# Editing a helical minibinder against a putative pre-16S rRNA nuclease

The chemical problem at this site was how to cover a patch of leucine, valine and proline side chains that lay among charged and amide groups. Burying hydrocarbon is generally favorable, but burying a polar group without giving it a partner is costly. The target was a putative pre-16S rRNA nuclease from the Patescibacteria group, possibly a single domain of it, and the binder was an 89-residue helical protein. None of these binders was made or assayed, so all structures and binding effects are predictions.

Target sequence: MNYLGIDYGEAKIGVALATGPLAEPLTTINTNNAIKILEQLIQKHQIDKIIIGLPDGPVKFQVEEFIQKLRTMNYELITIDETLSSHDAREKLLHTTQSKRRLIEHQVAAALILQNYLDSEVLK

Starting binder: SEKREELIKEYKESIRKQREVAKELLRENGAPEEAFERADEYFEEAMGETDLAKLRAFPYMYYLVLYDAFEDDEEKALELIEELRRRLQ

A model of the two together, with the target as the first chain:
């Protein structure tokens, strides 16, 4: 089973991939062209499920709108509450202000979201 | 539980492999000594960690080790991170 992890941002979207038990940072893409690029990545990597982080605050509405667009593509989506992710790990690795994040940080954020989901499935 | 302990063990083994490959890439590309020291510090910290939520972050620290070692040449840093990914497959 192949998974794509998504860290949504207003300008940048982080993308992670899992084809085994560990999520790997894959790429960072621009939000304004994300649907087209995601379609290409999903086909290339034969993705079965998309895991997307659901943040608190006003950006949540943008994420929900983005999710609705993805649902029109008939992919299986799973949302993860980001307040339950590894807060200490995120602060150790990532700038808290998204505009300060380097490109690699967006895809690491996606990998942490995806990895949290994968671990939760193992621990069920 | 038994599943949690197995997952912790798998994380530590993955971290061991990632440190080795990251250090190979650092060596092959003439990285400064500080990058090797950083890789070893992360490894020692991870081996002493027992909290799964904290361990989850350590594999990605090796991506940052590579990125920071070659940040004057971002394209090279990203290529080495992709190579790390490939060698771990």
């Amino acid at each position: 089973m192949n998974y794509l992890g998504i860290d949504y941002g207003e300008a940048k979207i982080g993308v992670a991939l899992a084809t085994g038990p560990l999520a790997e940072p894959l790429t960072t893409i621009n939000t304004n062209n994300a649907i087209k690029i995601l379609e290409q990545l999903i086909q290339k990597h034969q993705i079965d499920k998309i895991i997307i982080g659901l943040p608190d605050g006003p950006v949540k509405f943008q994420v929900e709108e983005f999710i609705q667009k993805l649902r029109t593509m008939n992919y299986e989506l799973i949302t993860i509450d980001e307040t339950l992710s590894s807060h200490d790990a995120r602060e150790k690795l990532l700038h808290t202000t998204q505009s300060k994040r380097r490109l690699i940080e967006h895809q690491v954020a996606a990998a942490l979201i995806l990895q949290n989901y994968l671990d939760s499935e193992v621990l069920k | 539980s038994e599943k949690r302990e197995e997952l912790i063990k798998e994380y530590k083994e993955s971290i061991r492999k990632q440190r080795e490959v990251a250090k190979e890439l650092l060596r092959e590309n003439g990285a400064p000594e500080e990058a090797f020291e950083r890789a070893d510090e992360y490894f020692e910290e991870a081996m002493g960690e027992t909290d799964l939520a904290k361990l989850r972050a350590f594999p990605y620290m090796y991506y940052l080790v590579l990125y920071d070692a070659f940040e004057d040449d971002e394209e090279k840093a990203l290529e080495l991170i992709e190579e790390l990914r490939r060698r771990l497959q």

A script chose the edits, all in the binder. Each design was compared with the parent sequence, meaning the best one up to that point.

## Design 1: Y11F, S14L, Y67H, D68E

On helix 1, Y11 hydrogen-bonded to target Q115 and D119, and S14 grazed target L22. On helix 3, Y67 lay against target R102 and I104, while D68 formed a salt bridge with that arginine.

The design was a poorer predicted binder. L14 packed on L22, but F11 could not make the hydrogen bonds, H67 shifted to target K100, and E68 lost the salt bridge. Any of these changes could have contributed.

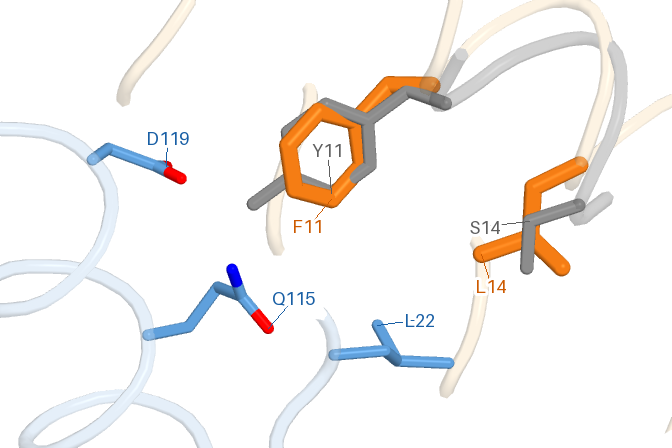
Y11F and S14L near target L22, Q115 and D119, with old side chains gray, new ones orange and target residues blue. Dashes in these pictures mark polar contacts in a single prediction; the discussion ignores those that don't recur across predictions.

## Design 2: Y11W, Y60L

Y11 sat against target L22, Q115 and D119. Y60, on helix 3, nestled among target P25, V108, A111 and L112 and hydrogen-bonded to the backbone of A23.

This pair underperformed in silico. L60 kept most of the nonpolar contacts, but neither new residue retained its predecessor's hydrogen bonds. Filling the pocket with hydrocarbon alone may have been insufficient.

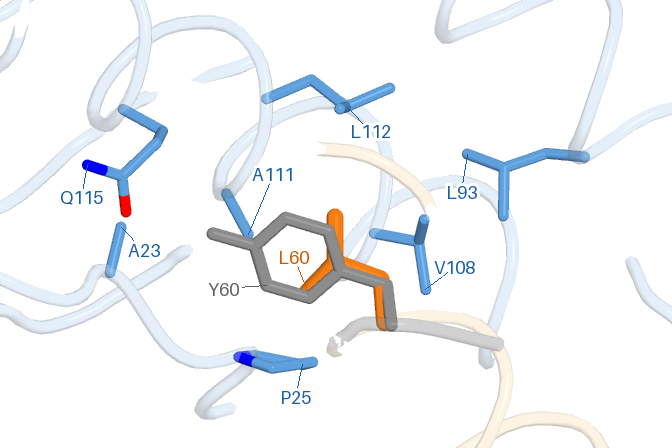
Y60L among target A23, P25, L93, V108, A111 and L112.

## Design 3: K3M, E45S, R56L, M61H

K3 hydrogen-bonded to the backbone of target K124, and M61 packed on target K92 and L93. E45 and R56 formed salt bridges with target K92 and D119, respectively.

The result was far inferior by the score, with no reliable binding pose. Removing both salt bridges at once was a plausible cause.

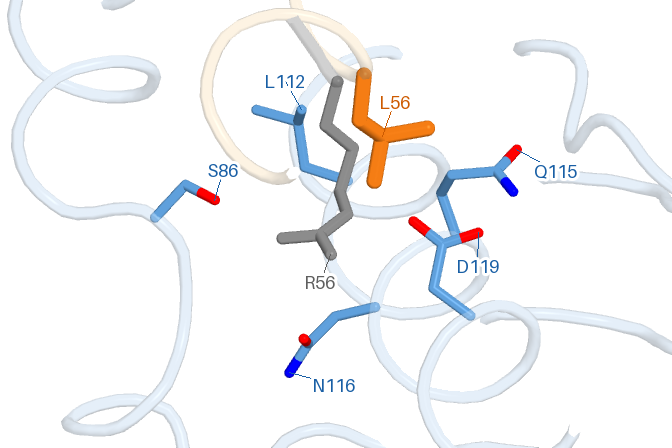
R56L, overlaid on the parent's pose, near target Q115, N116 and D119.

## Design 4: R56T, E74D

R56 ran along target Q115 and N116 while pairing with D119. E74, on helix 4, only brushed target L103.

The design was expected to be a weaker binder. D74 packed on L103, but T56 hardly reached its neighbors, and binder D68 lost its salt bridge too. Threonine probably lacked the length and charge to replace arginine.

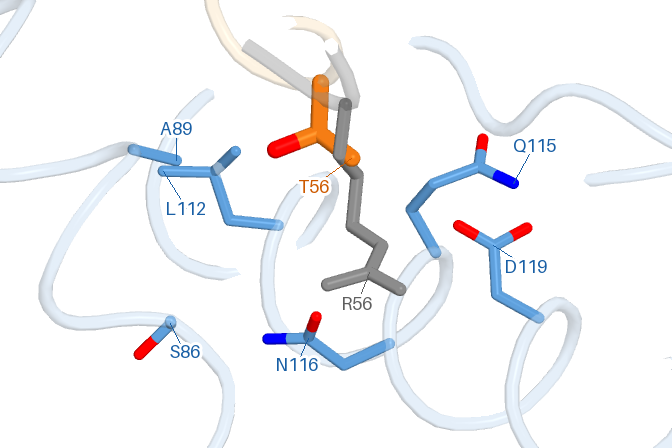
R56T near target L112, Q115, N116 and D119.

## Design 5: K3Q, Y11L, M61L, L64E

K3 bonded to the target backbone at K124, and Y11 to target Q115 and D119. M61 and L64 both rested on target L93.

This was a much poorer predicted binder and could not be placed confidently. A carboxylate against L93 was one suspect, since charge is expensive to bury, though the other edits could have shared the blame.

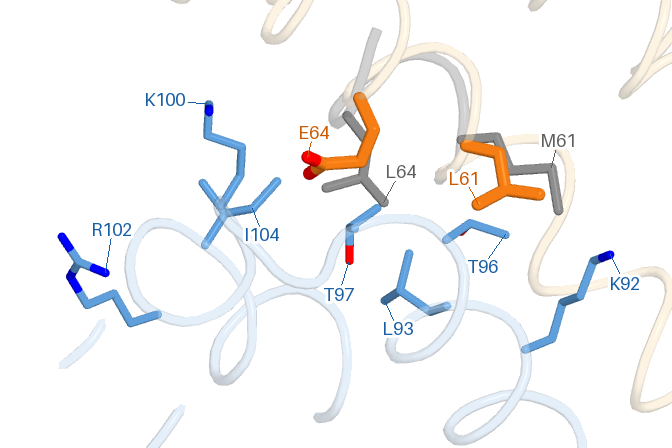
L64E and M61L near target K92, L93 and I104.

## Design 6: R4K, L52F, R56S, Y63W

R4 lay on target L123, and L52 skimmed target D119 and L123. R56 paired with D119, while Y63 covered target P25.

The combination was inferior by the score. F52 packed more closely and W63 added target I104, but K4 and S56 made only glancing contact. The extra aromatic surface apparently did not repay the lost salt bridges of binder R56 and D68.

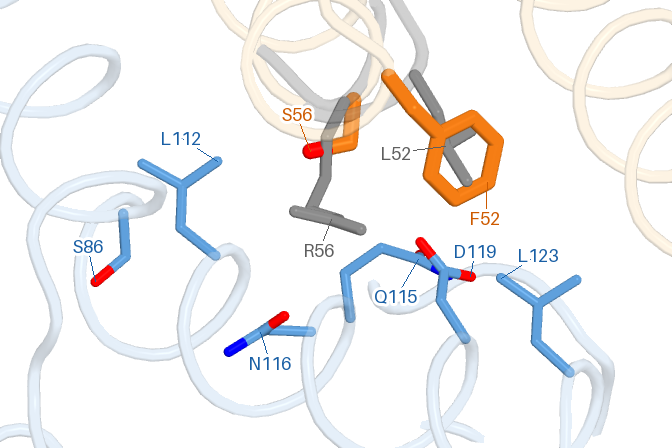
R56S and L52F near target Q115, N116, D119 and L123.

## Design 7: K3H, L7Q, E45A, R85N

K3 bonded to the backbone of target K124, and L7 leaned on target D119. E45 paired with target K92, and R85, on helix 4, with target E24.

The design underperformed badly in silico and had no dependable pose. Losing charge pairs on separate helices may have loosened the interface.

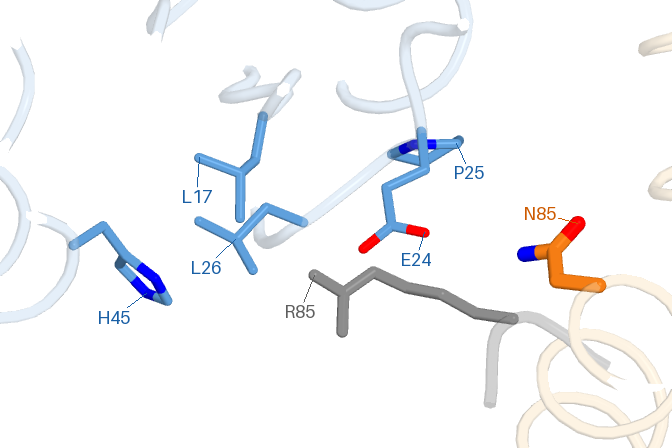
R85N near target E24, P25 and L26.

## Design 8: S14D, K54Y

Both original residues made only faint contact, S14 with target L22 and K54 with target D88.

Even so, the design was expected to be a far weaker binder, and its position on the target was uncertain. Both edits made the binder more negative near acidic target residues, E24 and D88, so electrostatics may have been responsible.

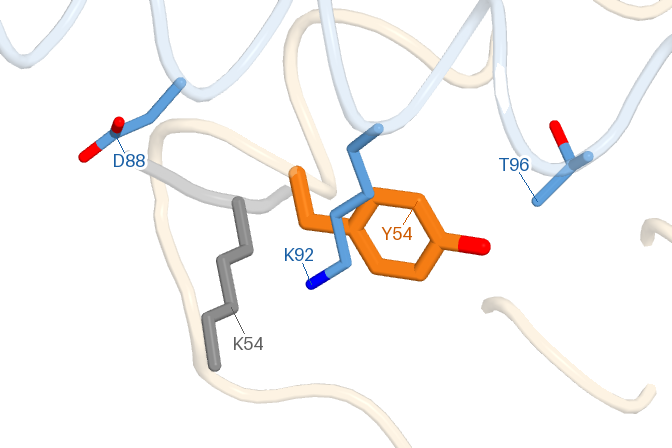
K54Y near target D88, K92 and T96.

## Design 9: S14R

The small S14 side chain scarcely reached target L22.

Arginine gave a better predicted binder, and this became the parent sequence. R14 packed on L22, formed a salt bridge with target E24, and hydrogen-bonded to target Q115 and the A23 backbone. Binder Y60 also gained a hydrogen bond to Q115. A long, positive side chain seemed to suit this spot, consistent with the poorer designs carrying leucine or aspartate there.

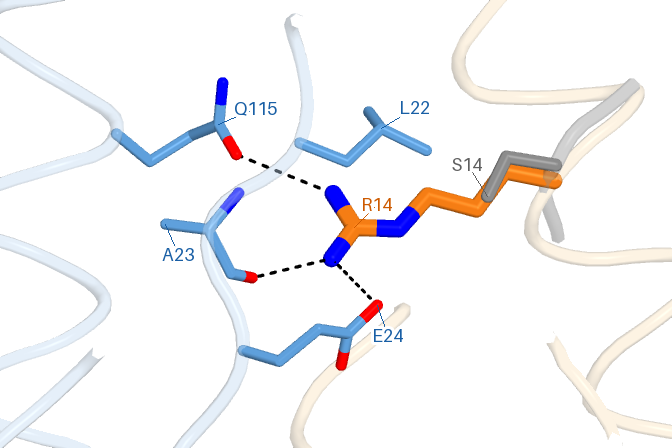
S14R with target L22, A23, E24 and Q115.

## Design 10: M61K

M61 lay across target K92 and L93.

The design was about level by the score, and the parent was kept. K61 still touched L93, probably through its hydrocarbon stem. The salt bridge from binder E45 to K92 disappeared, suggesting it was dispensable here.

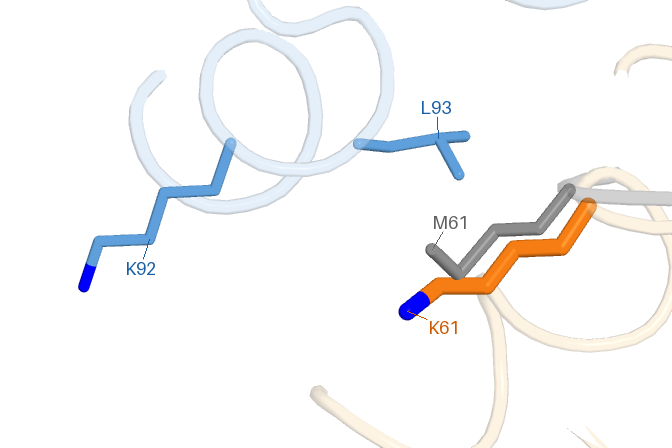
M61K beside target K92 and L93.

## Design 11: K3I

In this parent, K3 lightly touched target V122, L123 and K124.

The edit made a poorer predicted binder. I3 packed on V122 and L123, so the contacts did not explain the decline.

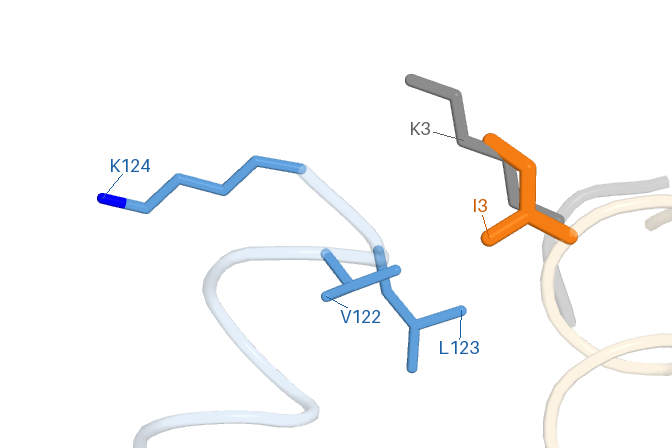
K3I near target V122, L123 and K124.

## Design 12: Y11W, R56V, Y60F, Y67H

Y11 and R56 both bonded to target D119, Y60 bonded to target Q115 and the A23 backbone, and Y67 covered target R102 and I104.

The design was far inferior by the score, with no trustworthy pose. It removed every one of these tyrosine hydroxyls along with the arginine's charge, probably too much polar anchoring to lose together.

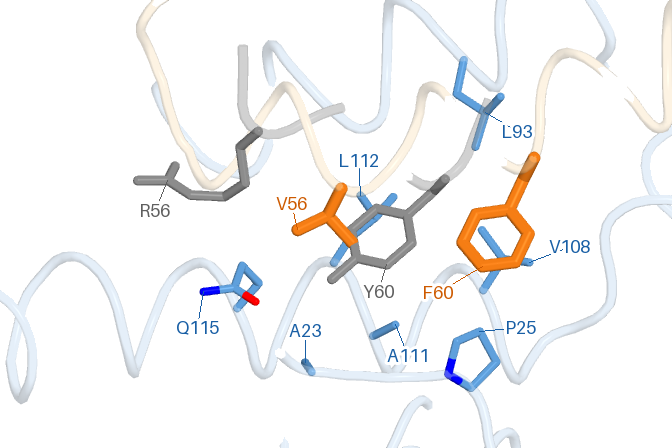
Y60F and R56V near target A23, P25, L112 and Q115.

## Design 13: K54M, F58Y

On helix 3, K54 packed on target D88 and F58 on target K92.

This pair outperformed the parent sequence in silico and replaced it. M54 spread across target D88, A89 and K92, while Y58 barely met K92. Methionine may have fitted this surface without bringing like charge near K92, and more flexibly than the earlier tyrosine, but neither edit was tried alone.

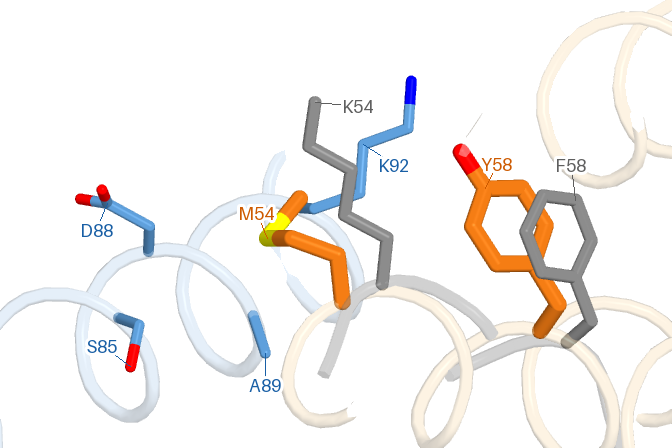
K54M and F58Y near target D88, A89 and K92.

## Design 14: A53K, R56K, A57S, Y63F

A53 touched target S85, and A57 touched target L112. R56 bonded to target N116 and D119, and Y63 hydrogen-bonded to target E24.

A much weaker binder was expected from these edits. K56 kept the D119 salt bridge but lost Q115 and N116, and F63 lost E24. K53 grazed target A89, and S57 packed on it. Positive charge at position 56 was apparently not enough to rescue this combination.

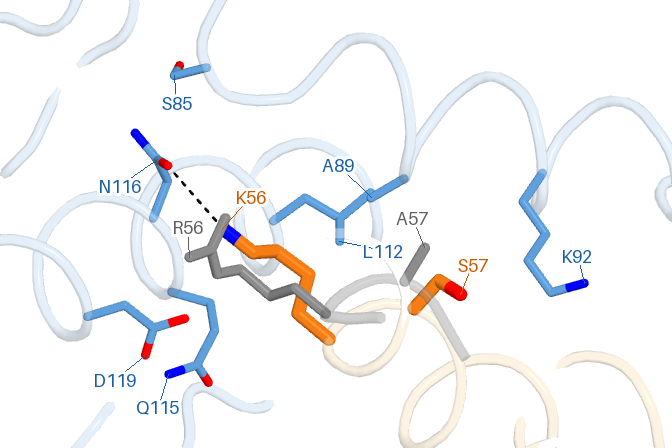
R56K and A57S near target A89, L112, N116 and D119.

## Design 15: K3N, L7I, Y60W, Y67P

K3 bonded to the target K124 backbone, and L7 packed on target D119 and L123. Y60 hydrogen-bonded to target A23, A111 and Q115, while Y67 lay on target R101 and I104.

The design was a far poorer predicted binder. N3 and I7 shifted toward target V122, and P67 to target K100. W60 packed broadly but lost the hydrogen bonds. That loss, or proline distorting helix 3, could account for the drop.

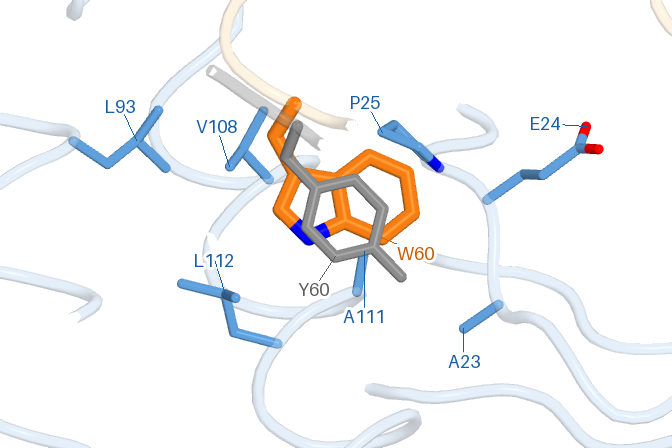
Y60W among target A23, P25, L93, V108, A111 and L112.

## Design 16: R4E, L64I

Here R4 just brushed target L123, and L64 rested on target R101.

Predicted binding was essentially unchanged, so the parent stayed. E4 remained peripheral and I64 packed on target L93. Swapping one aliphatic side chain for another was seemingly tolerated.

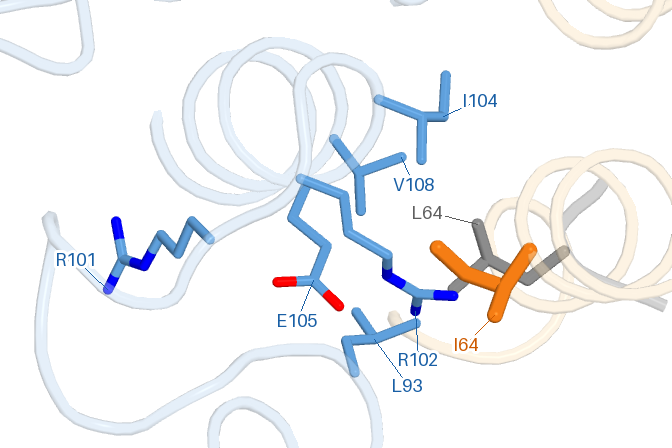
L64I near target L93, R101 and I104.

## Design 17: E10L, Y11M, A53E, P59L

E10 and P59 had no persistent target contact. Y11 hydrogen-bonded to target D119, and A53 touched target S85.

The design was superior by the score and became the parent sequence. L10 covered target P21 and L22, M11 packed on L22 and Q115, and L59 also reached Q115. E53 made little contact. New packing may have outweighed the lost hydrogen bond, and removing proline may have steadied helix 3, but no edit was isolated.

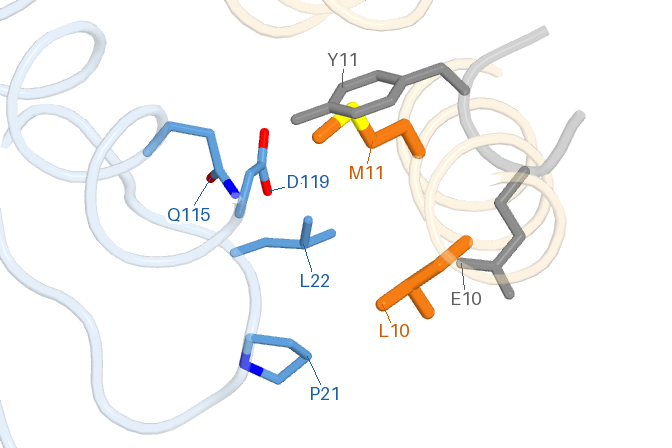
Y11M and E10L near target P21, L22, Q115 and D119.

## Design 18: I81S

I81, on helix 4, packed on target I104.

The design performed about the same in silico and was not adopted. S81 still touched I104, and binder L78 gained contact with target L103 and I104, perhaps compensating for the smaller side chain.

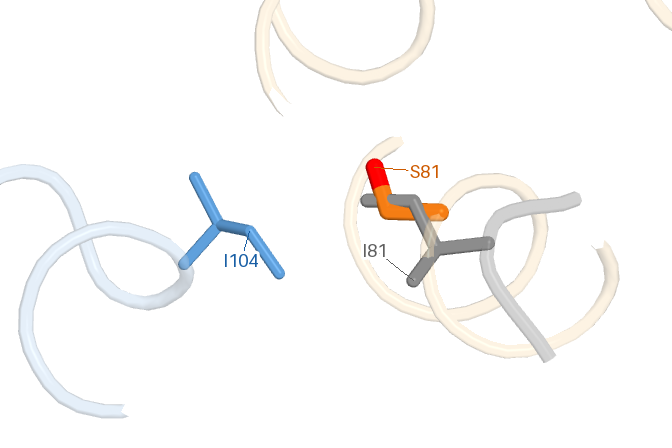
I81S beside target I104.

## Design 19: L10V

L10 covered target P21 and L22.

Valine made a comparable predicted binder, leaving the parent in place. V10 kept L22 but lost P21, suggesting that the latter contact mattered little.

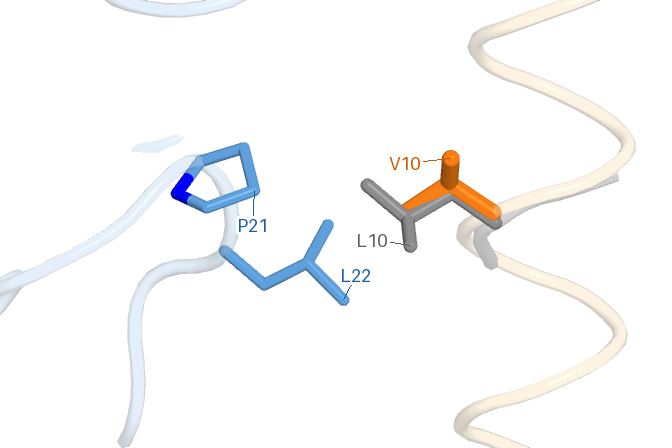
L10V near target P21 and L22.

## The final sequence

Design 17 was the best overall, carrying E10L, Y11M, S14R, A53E, K54M, F58Y and P59L. It was a far better predicted binder than the start, with a confidently modelled interface.

Final binder: SEKREELIKLMKERIRKQREVAKELLRENGAPEEAFERADEYFEEAMGETDLEMLRAYLYMYYLVLYDAFEDDEEKALELIEELRRRLQ

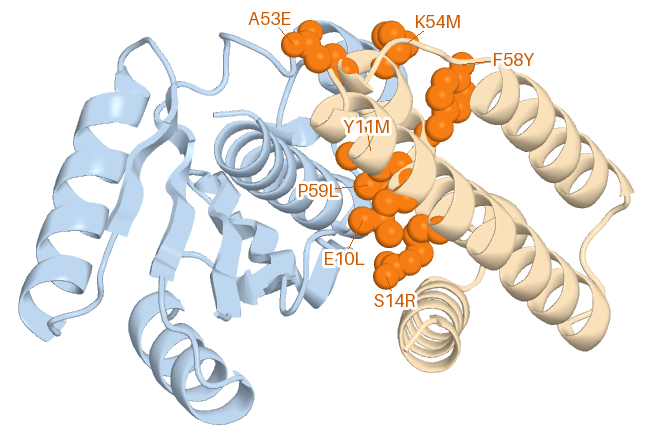
The final complex, with the target pale blue, the binder pale orange and side chains that differ from the start as orange spheres.

## What the target wanted

The predictions favored an interface centered on binder helix 3. Y60 supplied a ring for target P25, V108, A111 and L112, plus a hydroxyl for Q115 and the A23 backbone. R56 supplied reach and charge along target Q115, N116 and D119. Every design replacing either fared worse, though always alongside other edits, as did those replacing Y67 over target R102 and I104.

On helix 1, arginine at position 14 was the only improvement traced to a single edit, although its polar contacts were not consistently retained in later models. Nonpolar residues at 10 and 11 suited target L22, and flexible or aliphatic side chains at 54, 59, 61 and 64 suited their neighboring surfaces. Position 81 tolerated a small polar residue.

The predictions argued for caution with acidic residues at 14 or 64, proline within helix 3, and removing several polar anchors together. Extra hydrophobic contact was no guarantee either, since isoleucine at position 3 added packing yet lowered predicted binding.